Side-chain replacements in a nanobody against a Haladaptatus protein

The nanobody covers a patch of helices and neighboring loops on a halobacterial output domain-containing protein from Haladaptatus. This surface mixes acidic side chains with aromatic rings, prolines and leucine. All structures and binding effects described here come from computation, and none is an experimental finding.

Target sequence, possibly one domain of the protein: MNNQSNMGKSERAICQFEGNDRPSETVLEAVATVEETEPWNLQPPLYGSLDPDALDSLLMSETPPEQVAFAYLGHDVTVGCDGHVIVE

Starting binder, a nanobody (VHH) of 119 residues: QVQLVESGGGLVQAGGSLRLSCAASGITFSIFAMGWYRQAPGKERELVAGILIRKGKPYYADSVKGRFTISRDNAKNTVYLQMNSLKPEDTAVYYCAAYVDSRDEYLYWGQGTQVTVSS

A model of the two together, with the target as the first chain:
């Protein structure tokens, strides 16, 4: 759920992933970087934590939330509609 | 149901080249990555090269960097492995693999193709 207040933001409203990027795949690349491994070596797959197709549909919709947060492989992952990913 | 079909293996002299192909069929979902593993007799299967299908980003094992090149043709759901400067230690069965992030069954394998490099 997007919890950011409109009062705290002065940015333009357009927010979207660019090119051929998908939110779910960007998450996998980011987590793999932190894990120091190739993205396909991450086990269990993202599907077990969050439906990757649903994540993609949500963040690539006409009115996406600013970000989505979830747990994966012991990390707190935040992925923004602009393509940024934070892995903690 | 995904099926992976390898081709292009064979016998080649050391220093020679081969090009492997792997075509994916029966796809009802997106494939995140495809790649090549190899297994020599008495050894564990090891990664050779992989590629992220959507982005085209390649990855290589250190033992093949500079000699092998992985590529994809998304219109044909096919990946290729160009193998140059082949050495006898590259002799193995080469397996195509596909990795899917959106399903419980996340890893699919081909039947393998033999590559033999003679001195």
């Amino acid at each position: 759920m997007n919890n950011q207040s409109n009062m705290g933001k002065s940015e333009r409203a357009i927010c979207q992933f660019e090119g051929n990027d998908r939110p779910s795949e960007t998450v996998l690349e980011a987590v793999a970087t932190v894990e120091e491994t190739e993205p396909w070596n991450l086990q269990p797959p993202l599907y077990g934590s969050l439906d990757p197709d649903a994540l993609d549909s949500l963040l690539m919709s006409e009115t996406p939330p600013e970000q989505v947060a979830f747990a994966y492989l012991g990390h707190d992952v935040t992925v923004g509609c602009d393509g940024h990913v934070i892995v903690e | 149901q995904v099926q992976l079909v390898e081709s292009g293996g064979g016998l080649v002299q050391a220093g020679g080249s081969l090009r492997l192909s792997c075509a994916a069929s029966g796809i009802t979902f997106s494939i995140f990555a495809m790649g090549w593993y190899r297994q020599a007799p008495g050894k564990e299967r090891e990664l050779v090269a992989g590629i992220l299908i959507r982005k085209g980003k390649p990855y290589y094992a250190d033992s093949v960097k500079g000699r092998f090149t992985i590529s994809r043709d998304n219109a044909k759901n096919t990946v290729y492995l160009q193998m140059n400067s082949l050495k006898p230690e590259d002799t193995a069965v080469y397996y195509c693999a596909a990795y899917v992030d959106s399903r419980d069954e996340y890893l699919y394998w081909g039947q393998g193709t033999q590559v033999t490099v003679s001195s």

Numbering is sequential along each chain and follows no antibody scheme. Every replacement is in the binder, and each mutant is made from, and compared with, the best design so far.

Mutant 1. What does p.Lys57Phe do in CDR2? Prediction: Computed binding goes down sharply. Lys57 forms a salt bridge with target Glu29, whereas the mutant cannot be placed on the target with confidence. A neutral ring cannot pair with a carboxylate, which may explain the loss. The starting design stays.

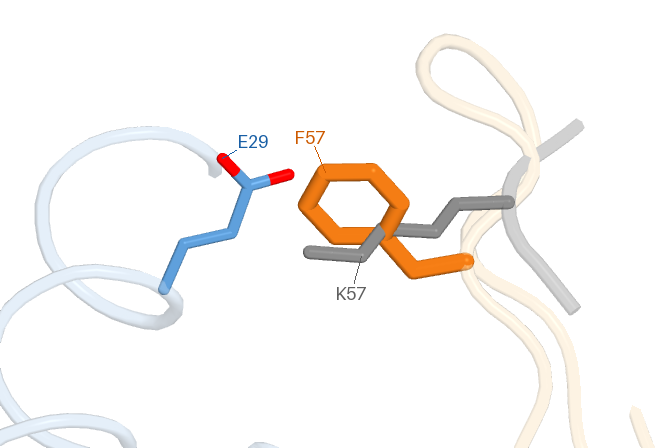
Close-up of p.Lys57Phe with target Glu29, showing the old side chain in gray, the new one in orange and target residues in blue. The close-ups each come from a single predicted structure, whose polar contacts are dashed; the text counts only contacts that most of the models share.

Mutant 2. How does p.Lys55Arg fare in the same loop? Prediction: The mutant is predicted to bind worse and is dropped. Lysine and arginine both form salt bridges with target Asp21 and Glu29 and lie against Glu29, so the contacts do not explain the difference.

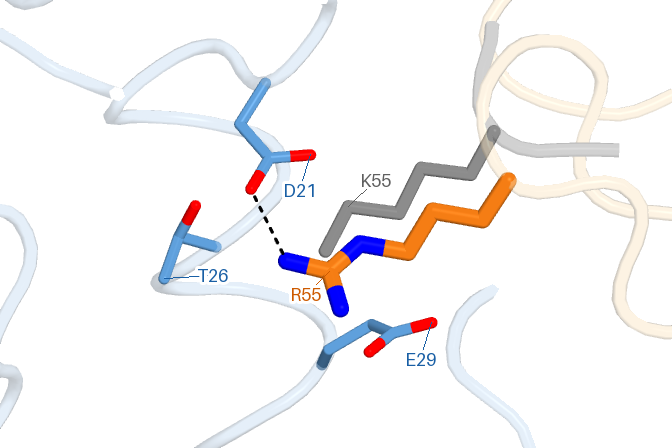
The p.Lys55Arg site with target Asp21, Thr26 and Glu29.

Mutant 3. What follows from p.Gly50Phe in CDR2? Prediction: Predicted affinity falls, and glycine stays. Gly50 only grazes target Trp40. Phenylalanine rests against that ring, but binder Tyr99 loses its hydrogen bond to the backbone of target Leu42. The added bulk may shift how the binder sits around Trp40.

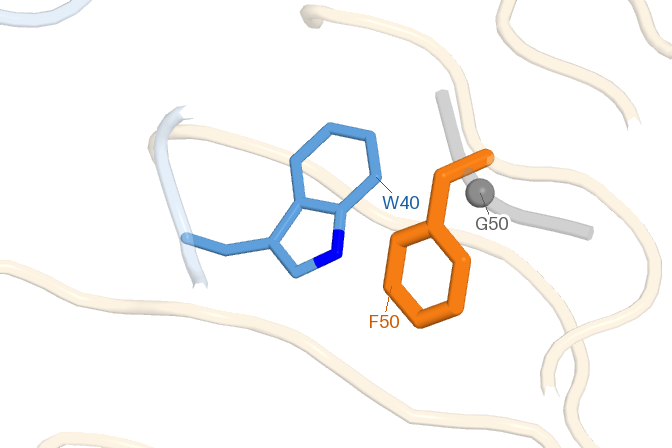
The p.Gly50Phe site with target Trp40.

Mutant 4. What is the effect of p.Leu52Phe, also in CDR2? Prediction: The replacement is computed to be very unfavorable and is discarded. Leu52 fits against target Glu29 and Trp40, while the mutant has no reliable binding position. Both side chains are hydrophobic, so the larger, flatter shape of phenylalanine is the likely difficulty.

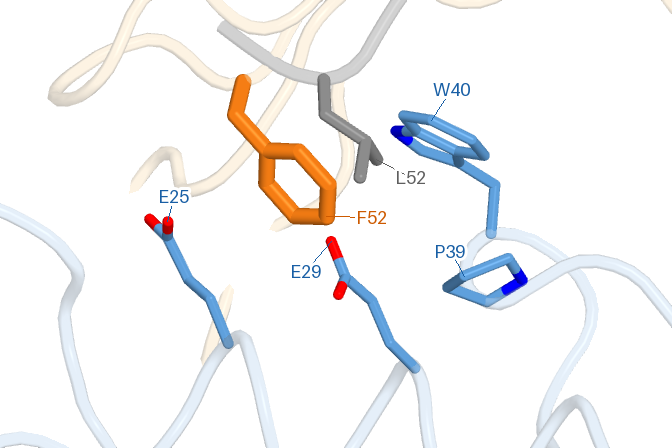
The p.Leu52Phe site with target Glu25, Glu29, Pro39 and Trp40.

Mutant 5. How does CDR3 respond to p.Arg103Pro? Prediction: Predicted affinity falls steeply, so arginine remains. Arg103 merely brushes target Pro45 and Tyr47, yet with proline the placement of the binder becomes uncertain. Such light contacts do not account for this, although an altered loop shape might.

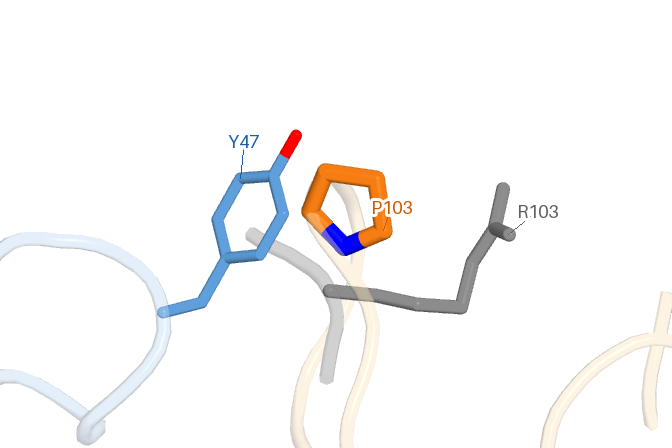
The p.Arg103Pro mutant laid onto the earlier design's pose, with target Tyr47.

Mutant 6. What happens with p.Tyr59Ile in CDR2? Prediction: This mutant is predicted to bind far worse and is set aside. Tyr59 lies across target Glu38, Pro39 and Trp40, and no dependable complex emerges with isoleucine. A short, branched side chain probably cannot cover this stretch as a broad ring does.

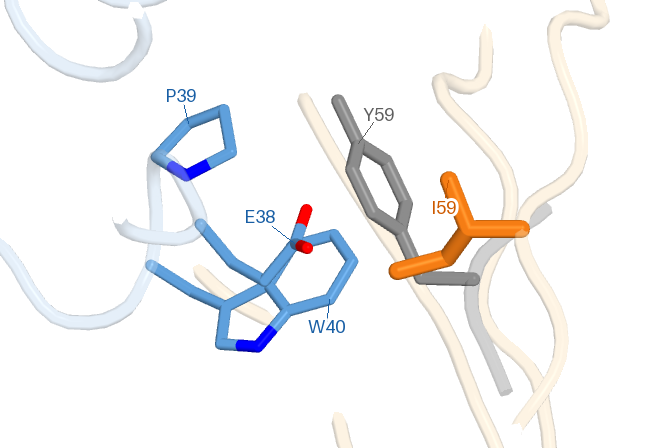
The p.Tyr59Ile site with target Glu38, Pro39 and Trp40.

Mutant 7. Where does p.Ile51Ser in CDR2 lead? Prediction: Computed binding goes down by a wide margin, and isoleucine is kept. Ile51 has only marginal contact with target Trp40, but the serine mutant finds no convincing position. This residue commonly faces a nanobody's core, so a small polar substitute may leave CDR2 poorly supported.

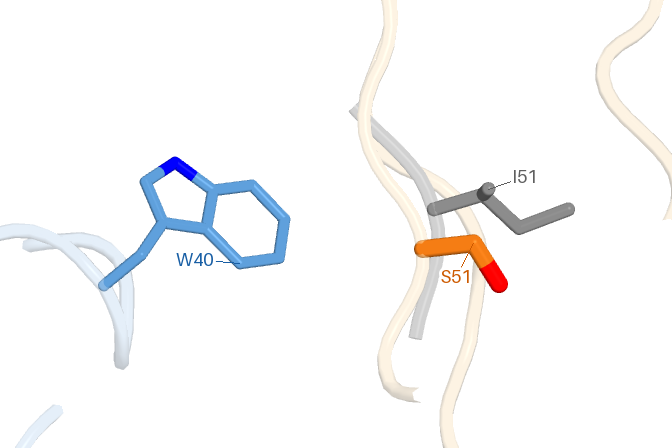
The p.Ile51Ser site with target Trp40.

Mutant 8. What does p.Asp104Glu do in CDR3? Prediction: Computed binding is about the same, so aspartate stays. Either acid rests against target Tyr47, and the extra methylene group of glutamate finds no new partner.

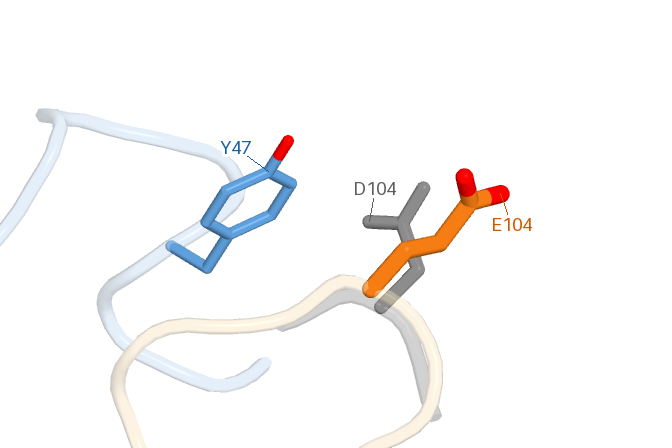
The p.Asp104Glu site with target Tyr47.

Mutant 9. How does p.Phe32Trp fare in CDR1? Prediction: The replacement is computed to be unfavorable and is not kept. Tryptophan retains the contacts of Phe32 with target Glu25, Leu28 and Pro39 and adds Trp40, while binder Arg103 settles against target Tyr47. However, binder Asp101 loses its contact with target Leu28 and its backbone hydrogen bond with Tyr47, and binder Tyr99 loses its bond to target Leu42. The bigger ring seems to displace CDR3.

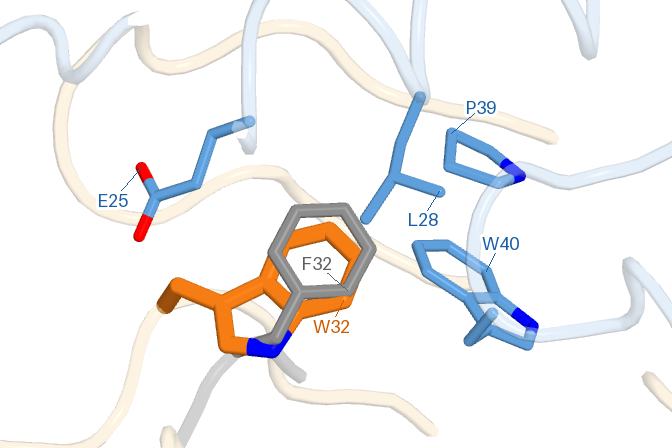
The p.Phe32Trp site with target Glu25, Leu28, Pro39 and Trp40.

Mutant 10. What comes of p.Arg103Thr in CDR3? Prediction: The mutant is predicted to bind much worse, and the starting design still stands. As with proline, no trustworthy complex is obtained. The faint contacts of arginine with target Pro45 and Tyr47 again offer no explanation.

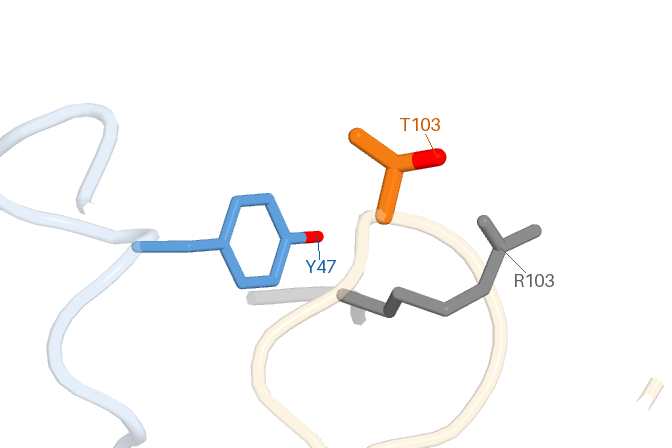
The p.Arg103Thr site with target Tyr47.

Mutant 11. What is the effect of p.Asp101Val in CDR3? Prediction: Predicted affinity rises, and this mutant becomes the best design so far. Both side chains lie against target Leu28 and Pro52, but valine plausibly suits these nonpolar neighbors better than a carboxylate, which is costly to remove from water. The gain comes despite the loss of this position's backbone hydrogen bond with target Tyr47. Binder Arg54 also stops resting against target Glu25, Lys57 loses its salt bridge to target Glu29, and Tyr99 loses its bond to target Leu42.

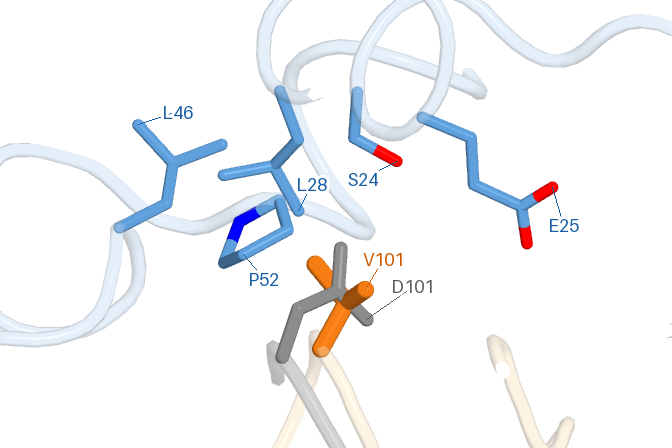
The p.Asp101Val site with target Ser24, Glu25, Leu28, Leu46 and Pro52.

Mutant 12. With Val101 in place, what does p.Arg103Ile do? Prediction: Predicted affinity is essentially unchanged, and arginine stays. Both residues only skim target Tyr47. Positive charge is therefore not required here in this design. The contrast with proline and threonine could reflect either the side chain or the presence of Val101.

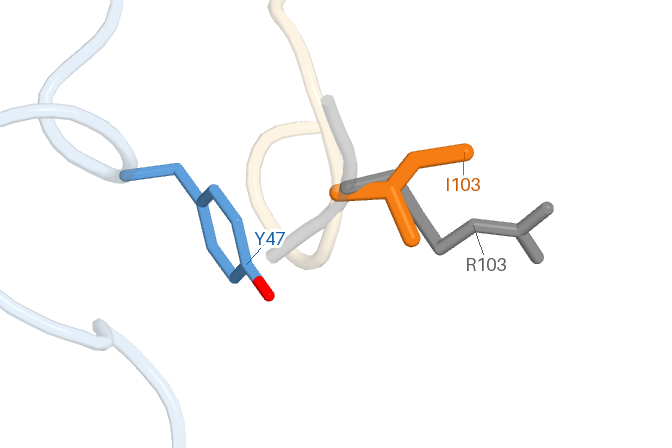
The p.Arg103Ile site with target Tyr47.

Mutant 13. How does p.Lys55Arg fare alongside Val101? Prediction: The replacement is computed to be roughly neutral and is not adopted. Lys55 now lies against target Glu29 and pairs with it. Arginine does the same, adding a salt bridge to target Asp21 and a hydrogen bond to the backbone of target Gln16, while binder Arg54 loses contact with target Asn20. More polar contacts need not mean better predicted binding.

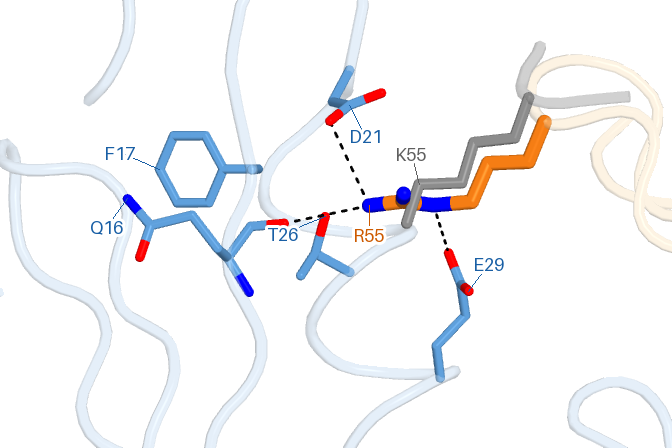
The p.Lys55Arg site with target Gln16, Phe17, Asp21, Thr26 and Glu29.

Mutant 14. What follows from p.Asp104Ile in CDR3? Prediction: The mutant is predicted to bind about equally well, so aspartate remains. Isoleucine leans on target Tyr47 just as aspartate does. Together with the glutamate result, this suggests little preference between acidic and hydrophobic side chains here.

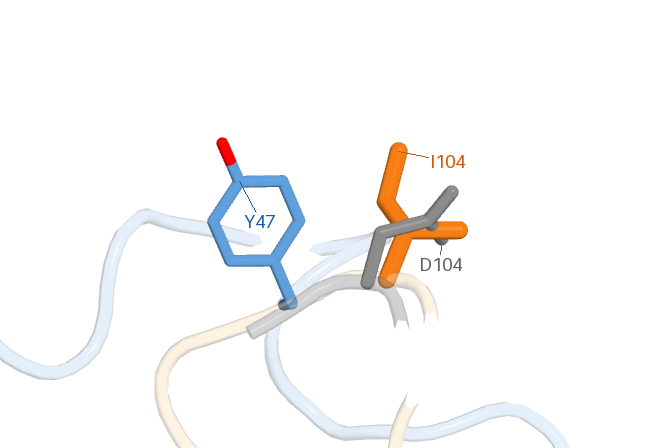
The p.Asp104Ile site with target Tyr47.

Mutant 15. What happens with p.Tyr99Phe in CDR3? Prediction: Computed binding goes up, and Phe99 is carried forward with Val101. Either ring sits against target Trp40, and binder Asp104 loses contact with target Tyr47 in the mutant. The hydrogen bond from Tyr99 to target Leu42 is already absent once Val101 is present, so the replacement may remove an unpartnered hydroxyl while preserving the aromatic contact.

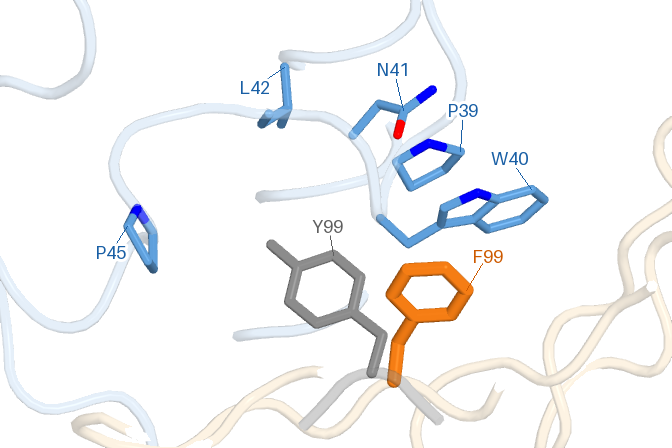
The p.Tyr99Phe site with target Pro39, Trp40, Asn41, Leu42 and Pro45.

Mutant 16. How does CDR2 respond to p.Tyr59Glu? Prediction: Predicted affinity falls, and tyrosine is retained. Tyr59 here covers target Pro39 and Trp40. Glutamate keeps Trp40, gives up Pro39 and presses against the like-charged target Glu38. In the binder framework, Tyr37 loses a hydrogen bond to Trp40 and Leu47 loses contact with Glu38, although binder Asp104 regains target Tyr47. Loss of the ring would fit both mutants at this position, with repulsion a possible added cost here.

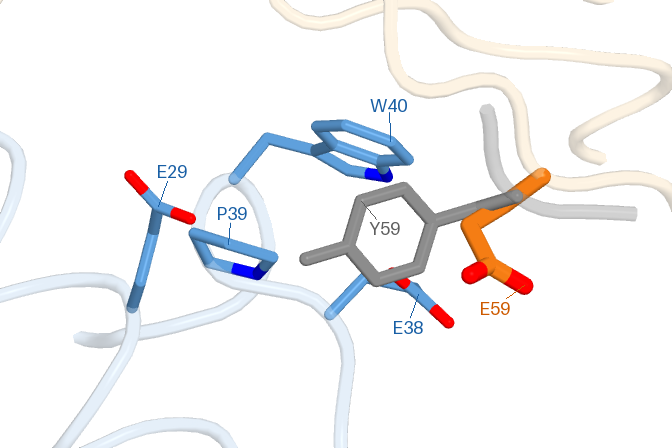
The p.Tyr59Glu site with target Glu29, Glu38, Pro39 and Trp40.

Mutant 17. What does p.Leu107Asp do in CDR3? Prediction: The replacement is computed to be favorable and is kept. Neither leucine nor aspartate makes lasting contact with the target, so the interface does not explain the gain. An indirect effect on the loop is possible.

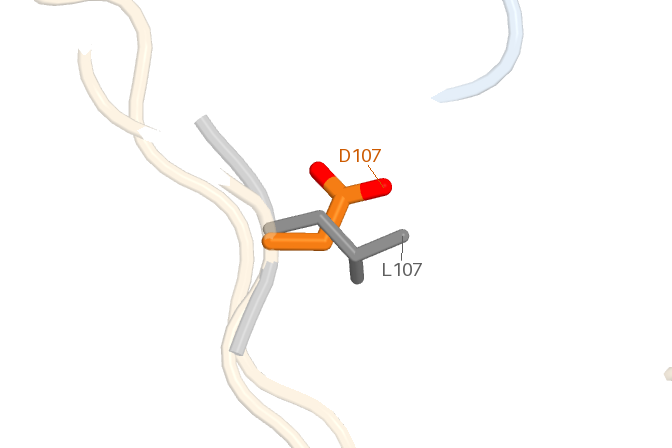
The p.Leu107Asp site, with no target residue close enough to be drawn.

The best design overall is p.Tyr99Phe/p.Asp101Val/p.Leu107Asp. It is predicted to bind far better than the starting design, and its interface is modelled with confidence.

Final binder sequence: QVQLVESGGGLVQAGGSLRLSCAASGITFSIFAMGWYRQAPGKERELVAGILIRKGKPYYADSVKGRFTISRDNAKNTVYLQMNSLKPEDTAVYYCAAFVVSRDEYDYWGQGTQVTVSS

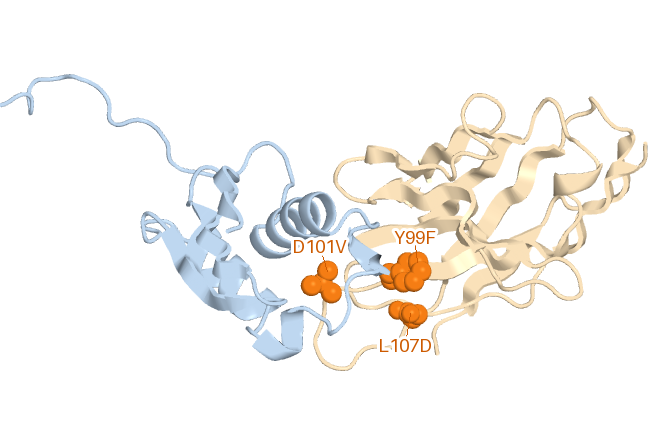
The whole final complex, with the target in pale blue, the binder in pale orange and the side chains that differ from the start as orange spheres.

On this target, the predictions favor a close-fitting, largely hydrophobic surround for Trp40. Binder Phe32, Ala33, Leu47, Leu52, Tyr59 and Phe99 provide it, and Tyr37 adds a hydrogen bond. Position 59 does best with its aromatic ring, and position 99 with a ring lacking the hydroxyl, at least alongside Val101. At position 101, a small nonpolar side chain is favored over an acid against target Leu28 and Pro52.

The target's acidic residues are met by positive charges in CDR2. In the final model, binder Arg54 pairs with target Glu25 despite lying near target Arg22, and both Lys55 and Lys57 pair with target Glu29. Arginine at 55 brings no predicted advantage. Binder position 104 tolerates the alternatives tried, and aspartate is favored at 107 for reasons the contacts leave open.

The predictions argue against larger rings at binder positions 32, 50 and 52, phenylalanine at 57, and isoleucine or glutamate at 59. They also disfavor serine at 51 and, in the starting design, proline or threonine at 103, so a residue that hardly meets the target is not necessarily free to change.